# Reshaping a minibinder for a pentapeptide repeat protein

The target is a pentapeptide repeat-containing protein from the Parcubacteria group.

Target sequence: MNKKINSKNYKKRFLLSWQFKKCRLELCSFRKTKISSTKFIDCLIKETDFTDADLTDVNFRESDLEKSIFLNTNLSKAKFIGARNYLIDPNKNKITKARFSAPEALALLDFFDIIVE

Starting binder sequence: MSVAMLRAKGEDGSKYILYIYAQDTDEDGYALLTEPTSVELEKNGKTVAKAKFDYKLTDFEKYEDKLMELIEKN

Computed backbone of the complex, before any changes:
């Protein structure tokens, strides 16, 4: 009897969501993945690739995003409260209704040709 | 306290939580995701299964498959 067949069909009947708390996530790849509504709370998310990912409603609260890649990433309604070291080009990512905290949110201005005094 | 959890909500309204516990942490207290883990399944607020699990936390599909296995058994 082959049990593999039922596990994938069974997953279609459940709405899944992940939460990570105080995890070291380095050199990971979420390229082209759909991890909407995932929570990364107080995590070290360094050198991690989110290119082409669906991160709708993701929560990066208190997380360190140093050297992580956001390119063509859907960050609609994403939460960055207390998040730091992110480098997110608003012209290359969807950040509609995303939430940021000051002063870290000033990093978004690095991608505009403006002068802030 | 668990370092990760995988929530599942069934079409019938049943709520499952797979709590995931790391075996070790780094010197700053962050969970090391390359170590074997253990898991607990909660169904509608009640613990119904416990298991050891020899996959890295970054093996997300393995944990999703384990969740489905435990749900089916409980």
């Amino acid at each position: 009897m082959n049990k593999k067949i039922n596990s994938k069909n069974y997953k279609k009947r459940f709405l899944l969501s992940w939460q990570f708390k105080k995890c070291r996530l380095e050199l990971c790849s979420f390229r082209k993945t759909k991890i909407s509504s995932t929570k990364f709370i107080d995590c070290l998310i360094k050198e991690t690739d989110f290119t082409d990912a669906d991160l709708t409603d993701v929560n990066f609260r208190e997380s360190d995003l140093e050297k992580s890649i956001f390119l063509n990433t859907n960050l609609s309604k994403a939460k960055f409260i207390g998040a730091r070291n992110y480098l997110i080009d608003p012209n290359k990512n969807k950040i509609t209704k995303a939430r940021f905290s000051a002063p870290e949110a000033l990093a978004l201005l690095d991608f505009f040709d403006i002068i802030v005094e | 306290m668990s370092v990760a959890m995988l929530r599942a909500k069934g079409e019938d309204g049943s709520k499952y939580i797979l709590y995931i516990y790391a075996q070790d942490t780094d010197e700053d207290g962050y969970a090391l995701l390359t170590e074997p883990t253990s898991v607990e399944l909660e169904k509608n607020g009640k613990t119904v299964a416990k298991a050891k699990f020899d996959y890295k936390l970054t093996d997300f599909e393995k944990y999703e498959d384990k969740l489905m296995e435990l749900i089916e058994k409980n």

Every structure and binding effect we discuss is predicted by computation, and none is measured in a laboratory.

## The binder's strands and helix

We begin with A8L/Y30W/I71F. The binder's Ala8, in its first strand, and Ile71, in its helix, both rest against target Phe14. Its third-strand Tyr30 lies against target Lys22, Cys23, Asp42 and Leu44 and hydrogen-bonds to Asp42.

Predicted affinity falls steeply, and the starting design remains our baseline. The mutant has no reliable bound arrangement to inspect. All three side chains grow, so crowding is plausible, but we cannot say where.

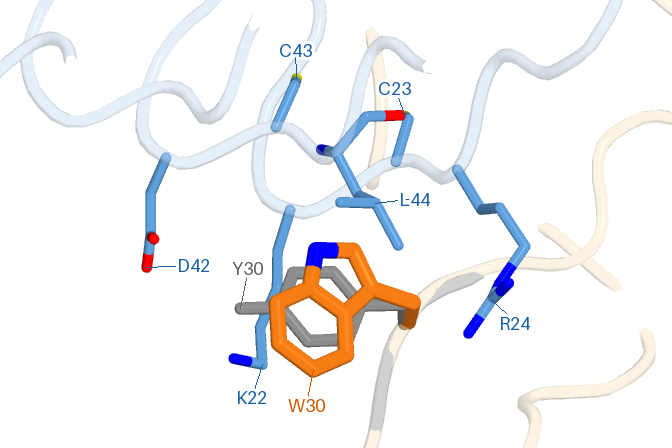
Y30W beside target Lys22, Cys23, Asp42 and Leu44, with the old side chain gray, the new one orange and target residues blue. Each close-up shows one of several predicted models, with close polar atoms joined by dashes; the text counts only contacts that most of the models share.

Next comes I20T/G29D. In the binder's second strand, Ile20 sits against target Trp18, while third-strand Gly29 only grazes target Lys22. Predicted affinity falls. Asp29 gets no firmer hold on the lysine, and Thr20 makes no lasting contact, although binder Leu57 now reaches Trp18. A smaller, polar side chain probably covers that indole ring less well.

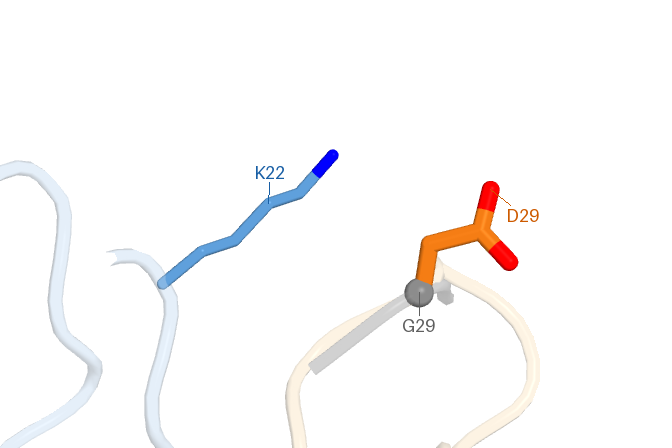
G29D near target Lys22.

Now consider L33I/F60A/E64M. The binder's loop residue Leu33 touches target Cys23, Arg24 and Leu25. In the helix, Phe60 meets target Trp18, Phe20 and Phe30, while Glu64 lies against Lys11, Leu16 and Trp18, forming a salt bridge with the lysine and a hydrogen bond with the tryptophan.

The result is a large fall in predicted affinity. Ile33 loses Arg24, and Ala60 and Met64 trade their partners for target Ile5 and Tyr10, respectively. Binder Asp65 also loses its salt bridge to Lys11. Removing both aromatic packing and polar anchors likely unseats the helix.

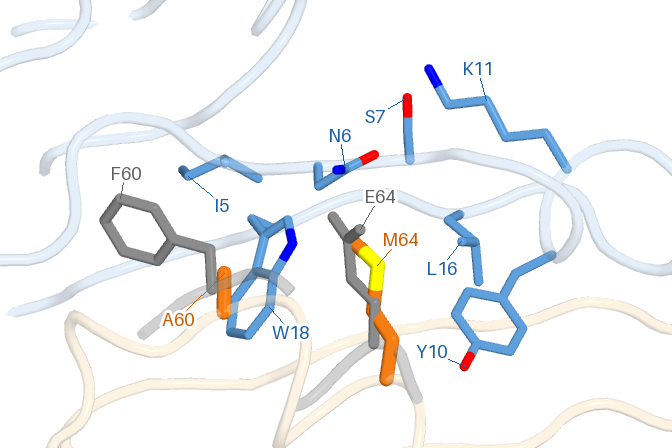
F60A and E64M with target Ile5, Tyr10, Lys11, Leu16 and Trp18.

R7I/A31Y changes two strand residues that hydrogen-bond to the target backbone: Arg7 pairs with target Ser17, and Ala31 with target Lys22 and Arg24 while also touching Cys23. Predicted affinity holds steady, so the baseline stands. The backbone bonds survive, Ile7 adds contact with target Gln19, and Tyr31 leans on Lys22 instead of Cys23. Bonds made by the main chain can evidently accommodate quite different side chains.

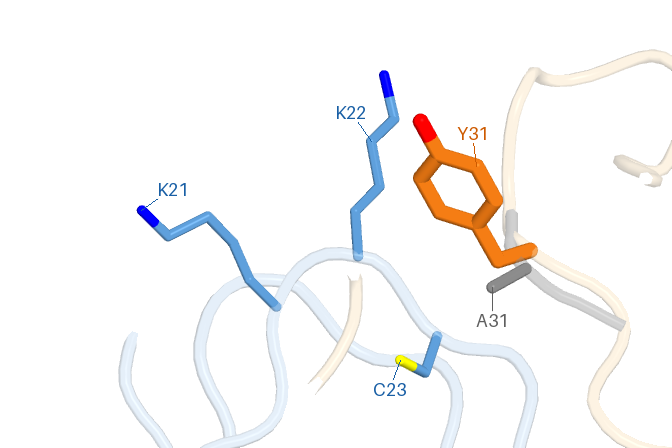
A31Y beside target Lys21, Lys22 and Cys23.

In V3A/D28Q, first-strand Val3 starts out backbone-bonded to target Lys21 and nestled against Cys23, while the loop residue Asp28 brushes target Lys22. Predicted affinity rises, and this mutant becomes the baseline. Ala3 keeps the backbone bond but gives up Cys23, and Gln28 only skims target Lys22, Arg24 and Leu44. These contacts do not explain the gain.

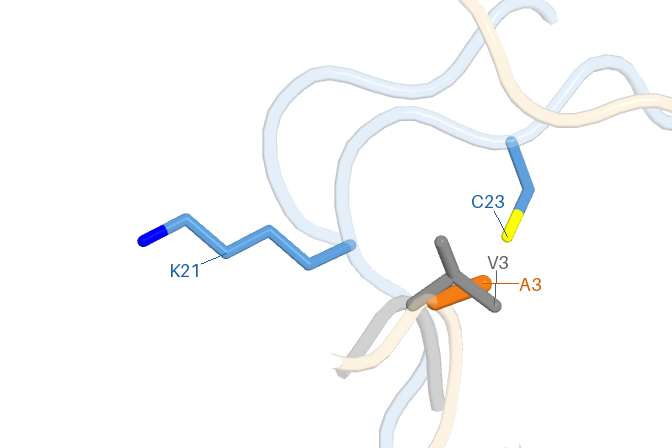
V3A near target Lys21 and Cys23.

## Around target Trp18 and Cys23

E61Q/Y63V takes us to the helix, where Glu61 hardly reaches target Lys8 and Tyr63 rests on target Trp18. There is no clear shift in predicted affinity, and we keep the baseline. Gln61 stays peripheral, now near target Lys3, and Val63 still touches Trp18. A smaller hydrophobic group seems sufficient at position 63.

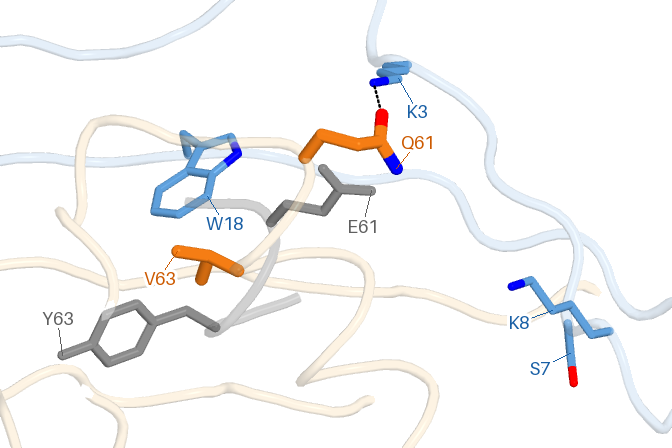
E61Q and Y63V with target Lys3, Ser7, Lys8 and Trp18.

Q28N/A31G shortens Gln28, with its glancing contacts to target Lys22, Arg24 and Leu44, and removes the Ala31 methyl group that touches target Cys23. Here predicted affinity falls. Asn28 grazes only Lys22, and Gly31 keeps its backbone bonds but loses Cys23. Since the Tyr31 mutant gives up that contact without penalty, glycine's flexibility may matter more, loosening a strand that must pair with the target.

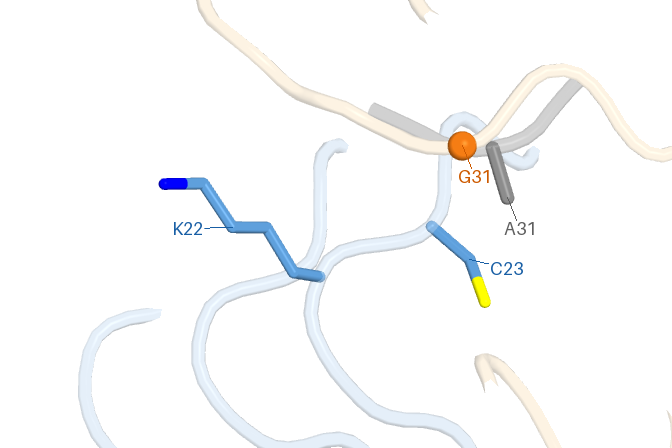
A31G beside target Lys22 and Cys23.

With F60Y/E64R, we alter the helix ring that meets target Trp18, Phe20 and Phe30, along with the glutamate that touches Leu16 and hydrogen-bonds to Trp18. Predicted affinity is essentially unchanged, as is our baseline. Tyr60 keeps Trp18 and swaps the phenylalanines for target Thr33 and Ile35, while Arg64 retains only Leu16. The hydrogen bond therefore looks dispensable here, perhaps because an aromatic ring still covers Trp18.

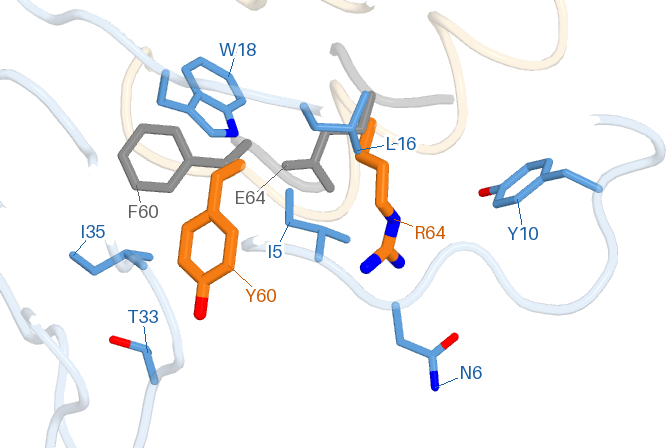
F60Y and E64R with target Tyr10, Leu16, Trp18, Thr33 and Ile35.

## The paired strands and nearby loops

Our next mutant is R7F/G10A/E72L. Arg7 pairs with the backbone of target Ser17, first-strand Gly10 scarcely meets target Arg13 and Phe14, and Glu72, late in the helix, brushes target Asn2.

Predicted affinity rises, so all three changes enter the baseline. Phe7 preserves the backbone bond, Ala10 settles against Phe14, and Leu72 against target Tyr10. Added nonpolar cover for these aromatic rings is a likely reason, and replacing glycine may also steady the strand. We cannot divide the credit.

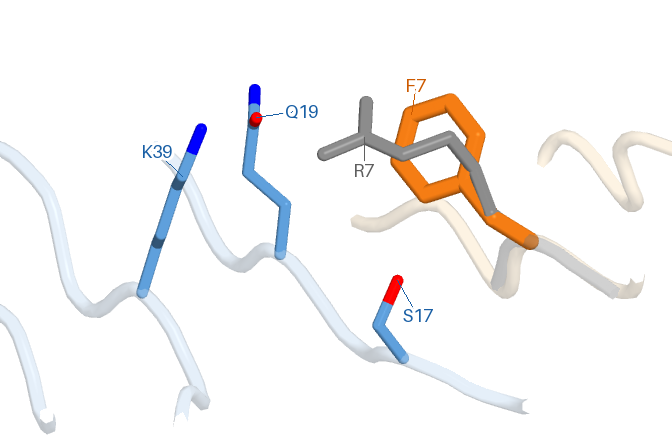
R7F with target Ser17, Gln19 and Lys39.

Take M5E/A31G/T58N. First-strand Met5 lies along target Gln19 and pairs with its backbone, Ala31 touches target Cys23, and the loop residue Thr58 rests on target Phe30. This combination lowers predicted affinity. Glu5 replaces packing with an added hydrogen bond to Gln19, Gly31 loses Cys23, and Asn58 moves to target Cys28. Glycine is again a suspect, though it has company.

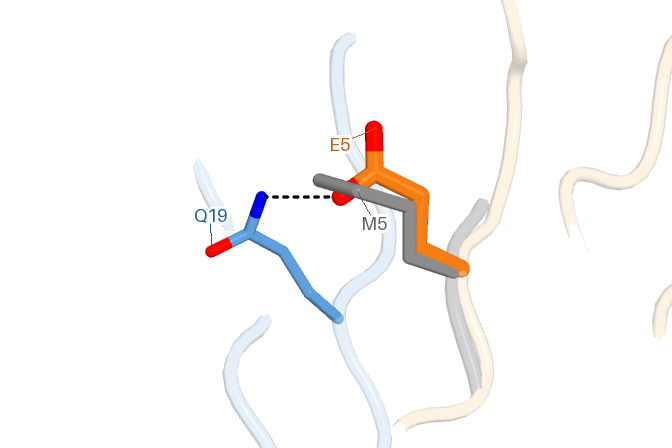
M5E beside target Gln19.

A31G/T58N leaves Met5 alone and changes only the binder residues touching target Cys23 and Phe30. Predicted affinity falls with this pair too. Gly31 again loses Cys23, and Asn58 again shifts to Cys28. These two changes are thus enough for a loss, and the previous result need not count against Glu5.

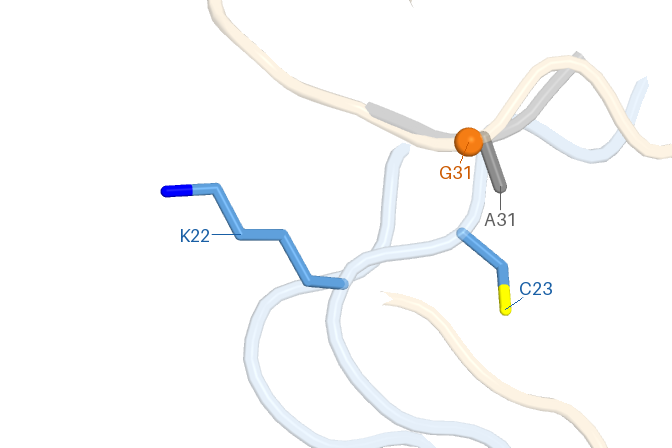
A31G with target Lys22 and Cys23.

F7A/F60Y acts on Phe7, backbone-paired with target Ser17, and Phe60, now surrounded by target Trp18, Phe20, Phe30 and Ile35. We see a fall in predicted affinity. Ala7 keeps its backbone bond, while Tyr60 retains only Trp18 and Ile35. The lost aromatic contacts could matter, but the earlier Tyr60 mutant loses them harmlessly. Alanine's weaker preference for strands is another candidate.

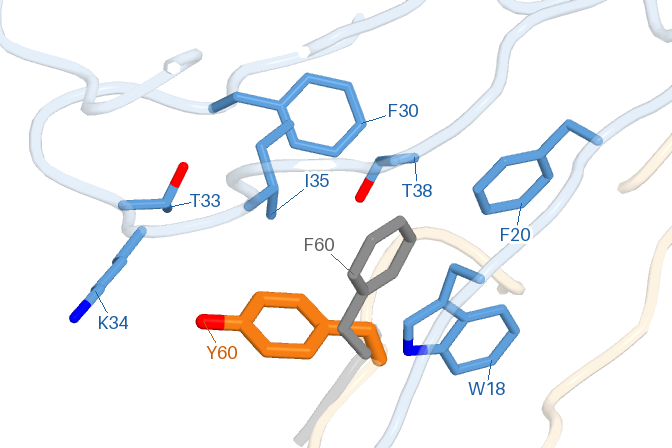
F60Y among target Trp18, Phe20, Phe30, Thr33 and Ile35.

Now to Y30W/T58D. Tyr30 lies against target Lys22, Cys23 and Leu44 and hydrogen-bonds to Asp42, while Thr58 touches target Phe30.

Predicted affinity falls sharply. Trp30 actually spreads further, reaching target Arg24 and Cys43, and its hydrogen bond goes to the Asp42 backbone. Asp58 leaves Phe30 and merely skims Cys28. Both Trp30 mutants fare badly, suggesting that tyrosine's size and hydroxyl suit this site better, although a charge near Phe30 could also be costly.

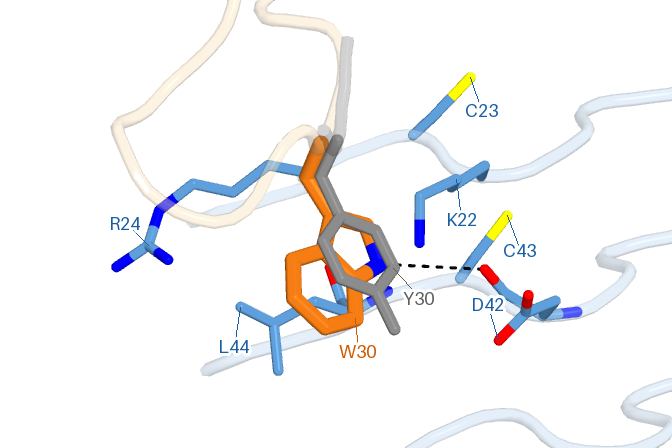
Y30W with target Lys22, Cys23, Arg24, Asp42, Cys43 and Leu44.

M5E/T25V changes Met5, lying along target Gln19, and Thr25, a loop residue with no persistent target contact. Predicted affinity rises, and we carry both changes into the baseline. Glu5 keeps the backbone bond and packing, adds a hydrogen bond to Gln19 and forms a salt bridge with target Lys21. That polar pairing is the likely benefit, though Val25, still without a steady partner, could help indirectly.

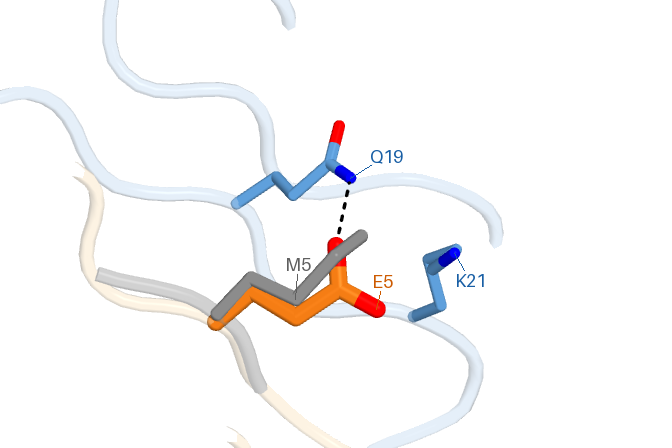
M5E beside target Gln19 and Lys21.

For A3I/L32P, Ala3 begins backbone-paired with target Lys21, and the loop residue Leu32 lies against target Arg24. Predicted affinity hardly moves, leaving the baseline in place. Ile3 reaches target Cys23, but binder Tyr30 and Ala31 lose it. Pro32 largely releases Arg24, while binder Leu33 gains a backbone bond to it. Gains and losses may simply cancel.

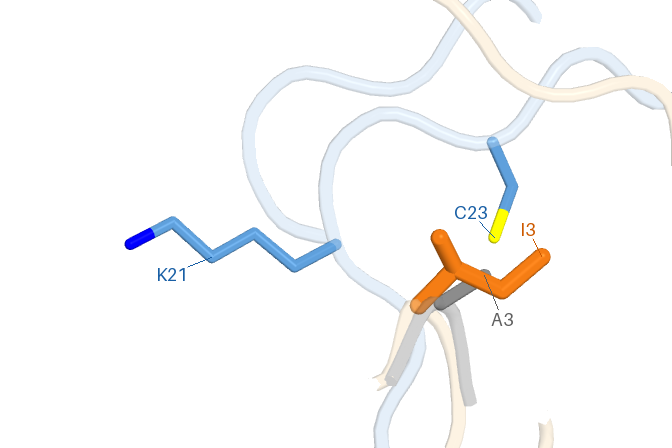
A3I near target Lys21 and Cys23.

We return to A31G/T58N on this baseline, where Ala31 still touches target Cys23 but Thr58 now bonds to the backbone of target Ser29. Once more, predicted affinity falls. Gly31 loses Cys23, and Asn58 loses the Ser29 bond and only grazes Cys28. A looser strand, a displaced loop or both could be responsible.

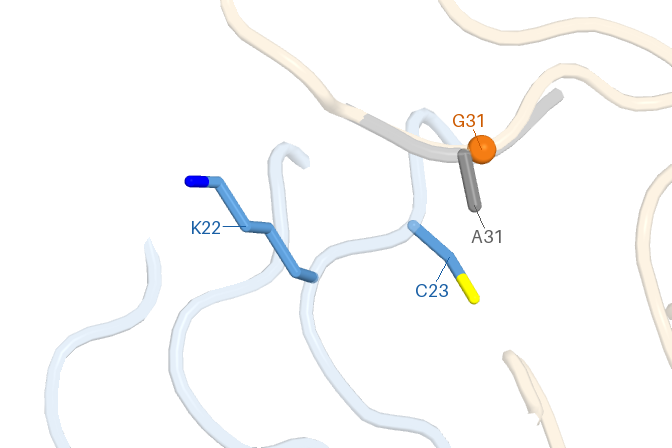
A31G next to target Lys22 and Cys23.

T58N/E64Q changes Thr58, with its backbone bond to target Ser29, and Glu64, which lies against target Tyr10, Leu16 and Trp18 and hydrogen-bonds to Tyr10 and Trp18. Predicted affinity stays level, and the baseline is retained. Both new residues preserve these contacts, so position 64 appears not to need a charge. Asn58 is tolerated here, which points toward Gly31 in the earlier losses, although that change is never tested alone.

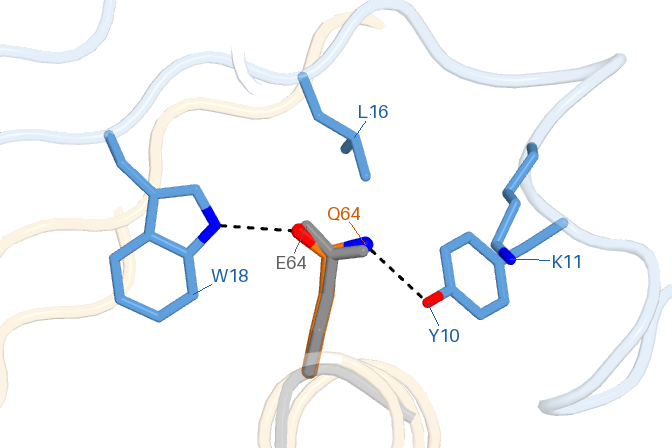
E64Q with target Tyr10, Lys11, Leu16 and Trp18.

## What the target asks of a binder

The best design carries V3A/M5E/R7F/G10A/T25V/D28Q/E72L. Its predicted affinity is far above that of the starting design, and its interface is modelled with confidence.

Final binder sequence: MSAAELFAKAEDGSKYILYIYAQDVDEQGYALLTEPTSVELEKNGKTVAKAKFDYKLTDFEKYEDKLMELILKN

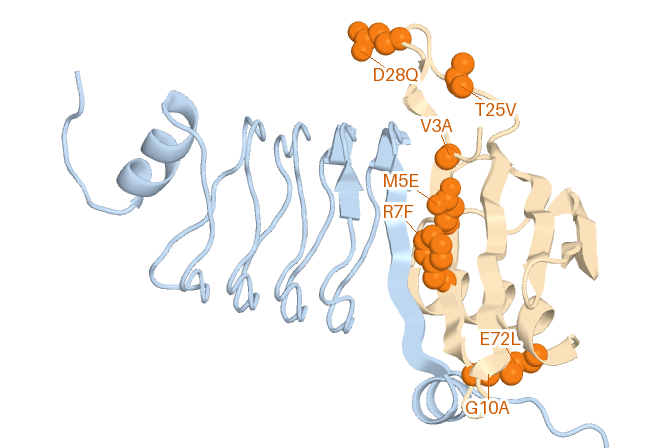
The final complex, with the target pale blue, the binder pale orange and side chains that differ from the start as orange spheres.

The predictions favor a binder that pairs its strands with the target's backbone. Binder positions 3, 5, 7 and 9 bond to target Lys21, Gln19, Ser17 and Leu15, and position 31 to Lys22 and Arg24. Side chains can vary here, with alanine sufficient at 3, glutamate well placed at 5 to meet Gln19 and Lys21, and phenylalanine at 7 in the best design.

They also favor nonpolar cover for the target's aromatic rings. Binder Leu6, Ile20, Phe60 and a hydrophobic residue at 63 surround target Trp18, while binder Ala10, Met68, Ile71 and Leu72 gather around target Phe14 and Tyr10. Glutamate or glutamine at 64 supplies hydrogen bonds between these patches, and tyrosine at 30 suits target Asp42 and its neighbors.

The predictions argue most consistently against glycine at 31 and tryptophan at 30. With less evidence, they discourage a small polar residue at 20, alanine at 7 or 60, and aspartate at 58. Each of these appears only alongside other changes, so the individual warnings remain inferences.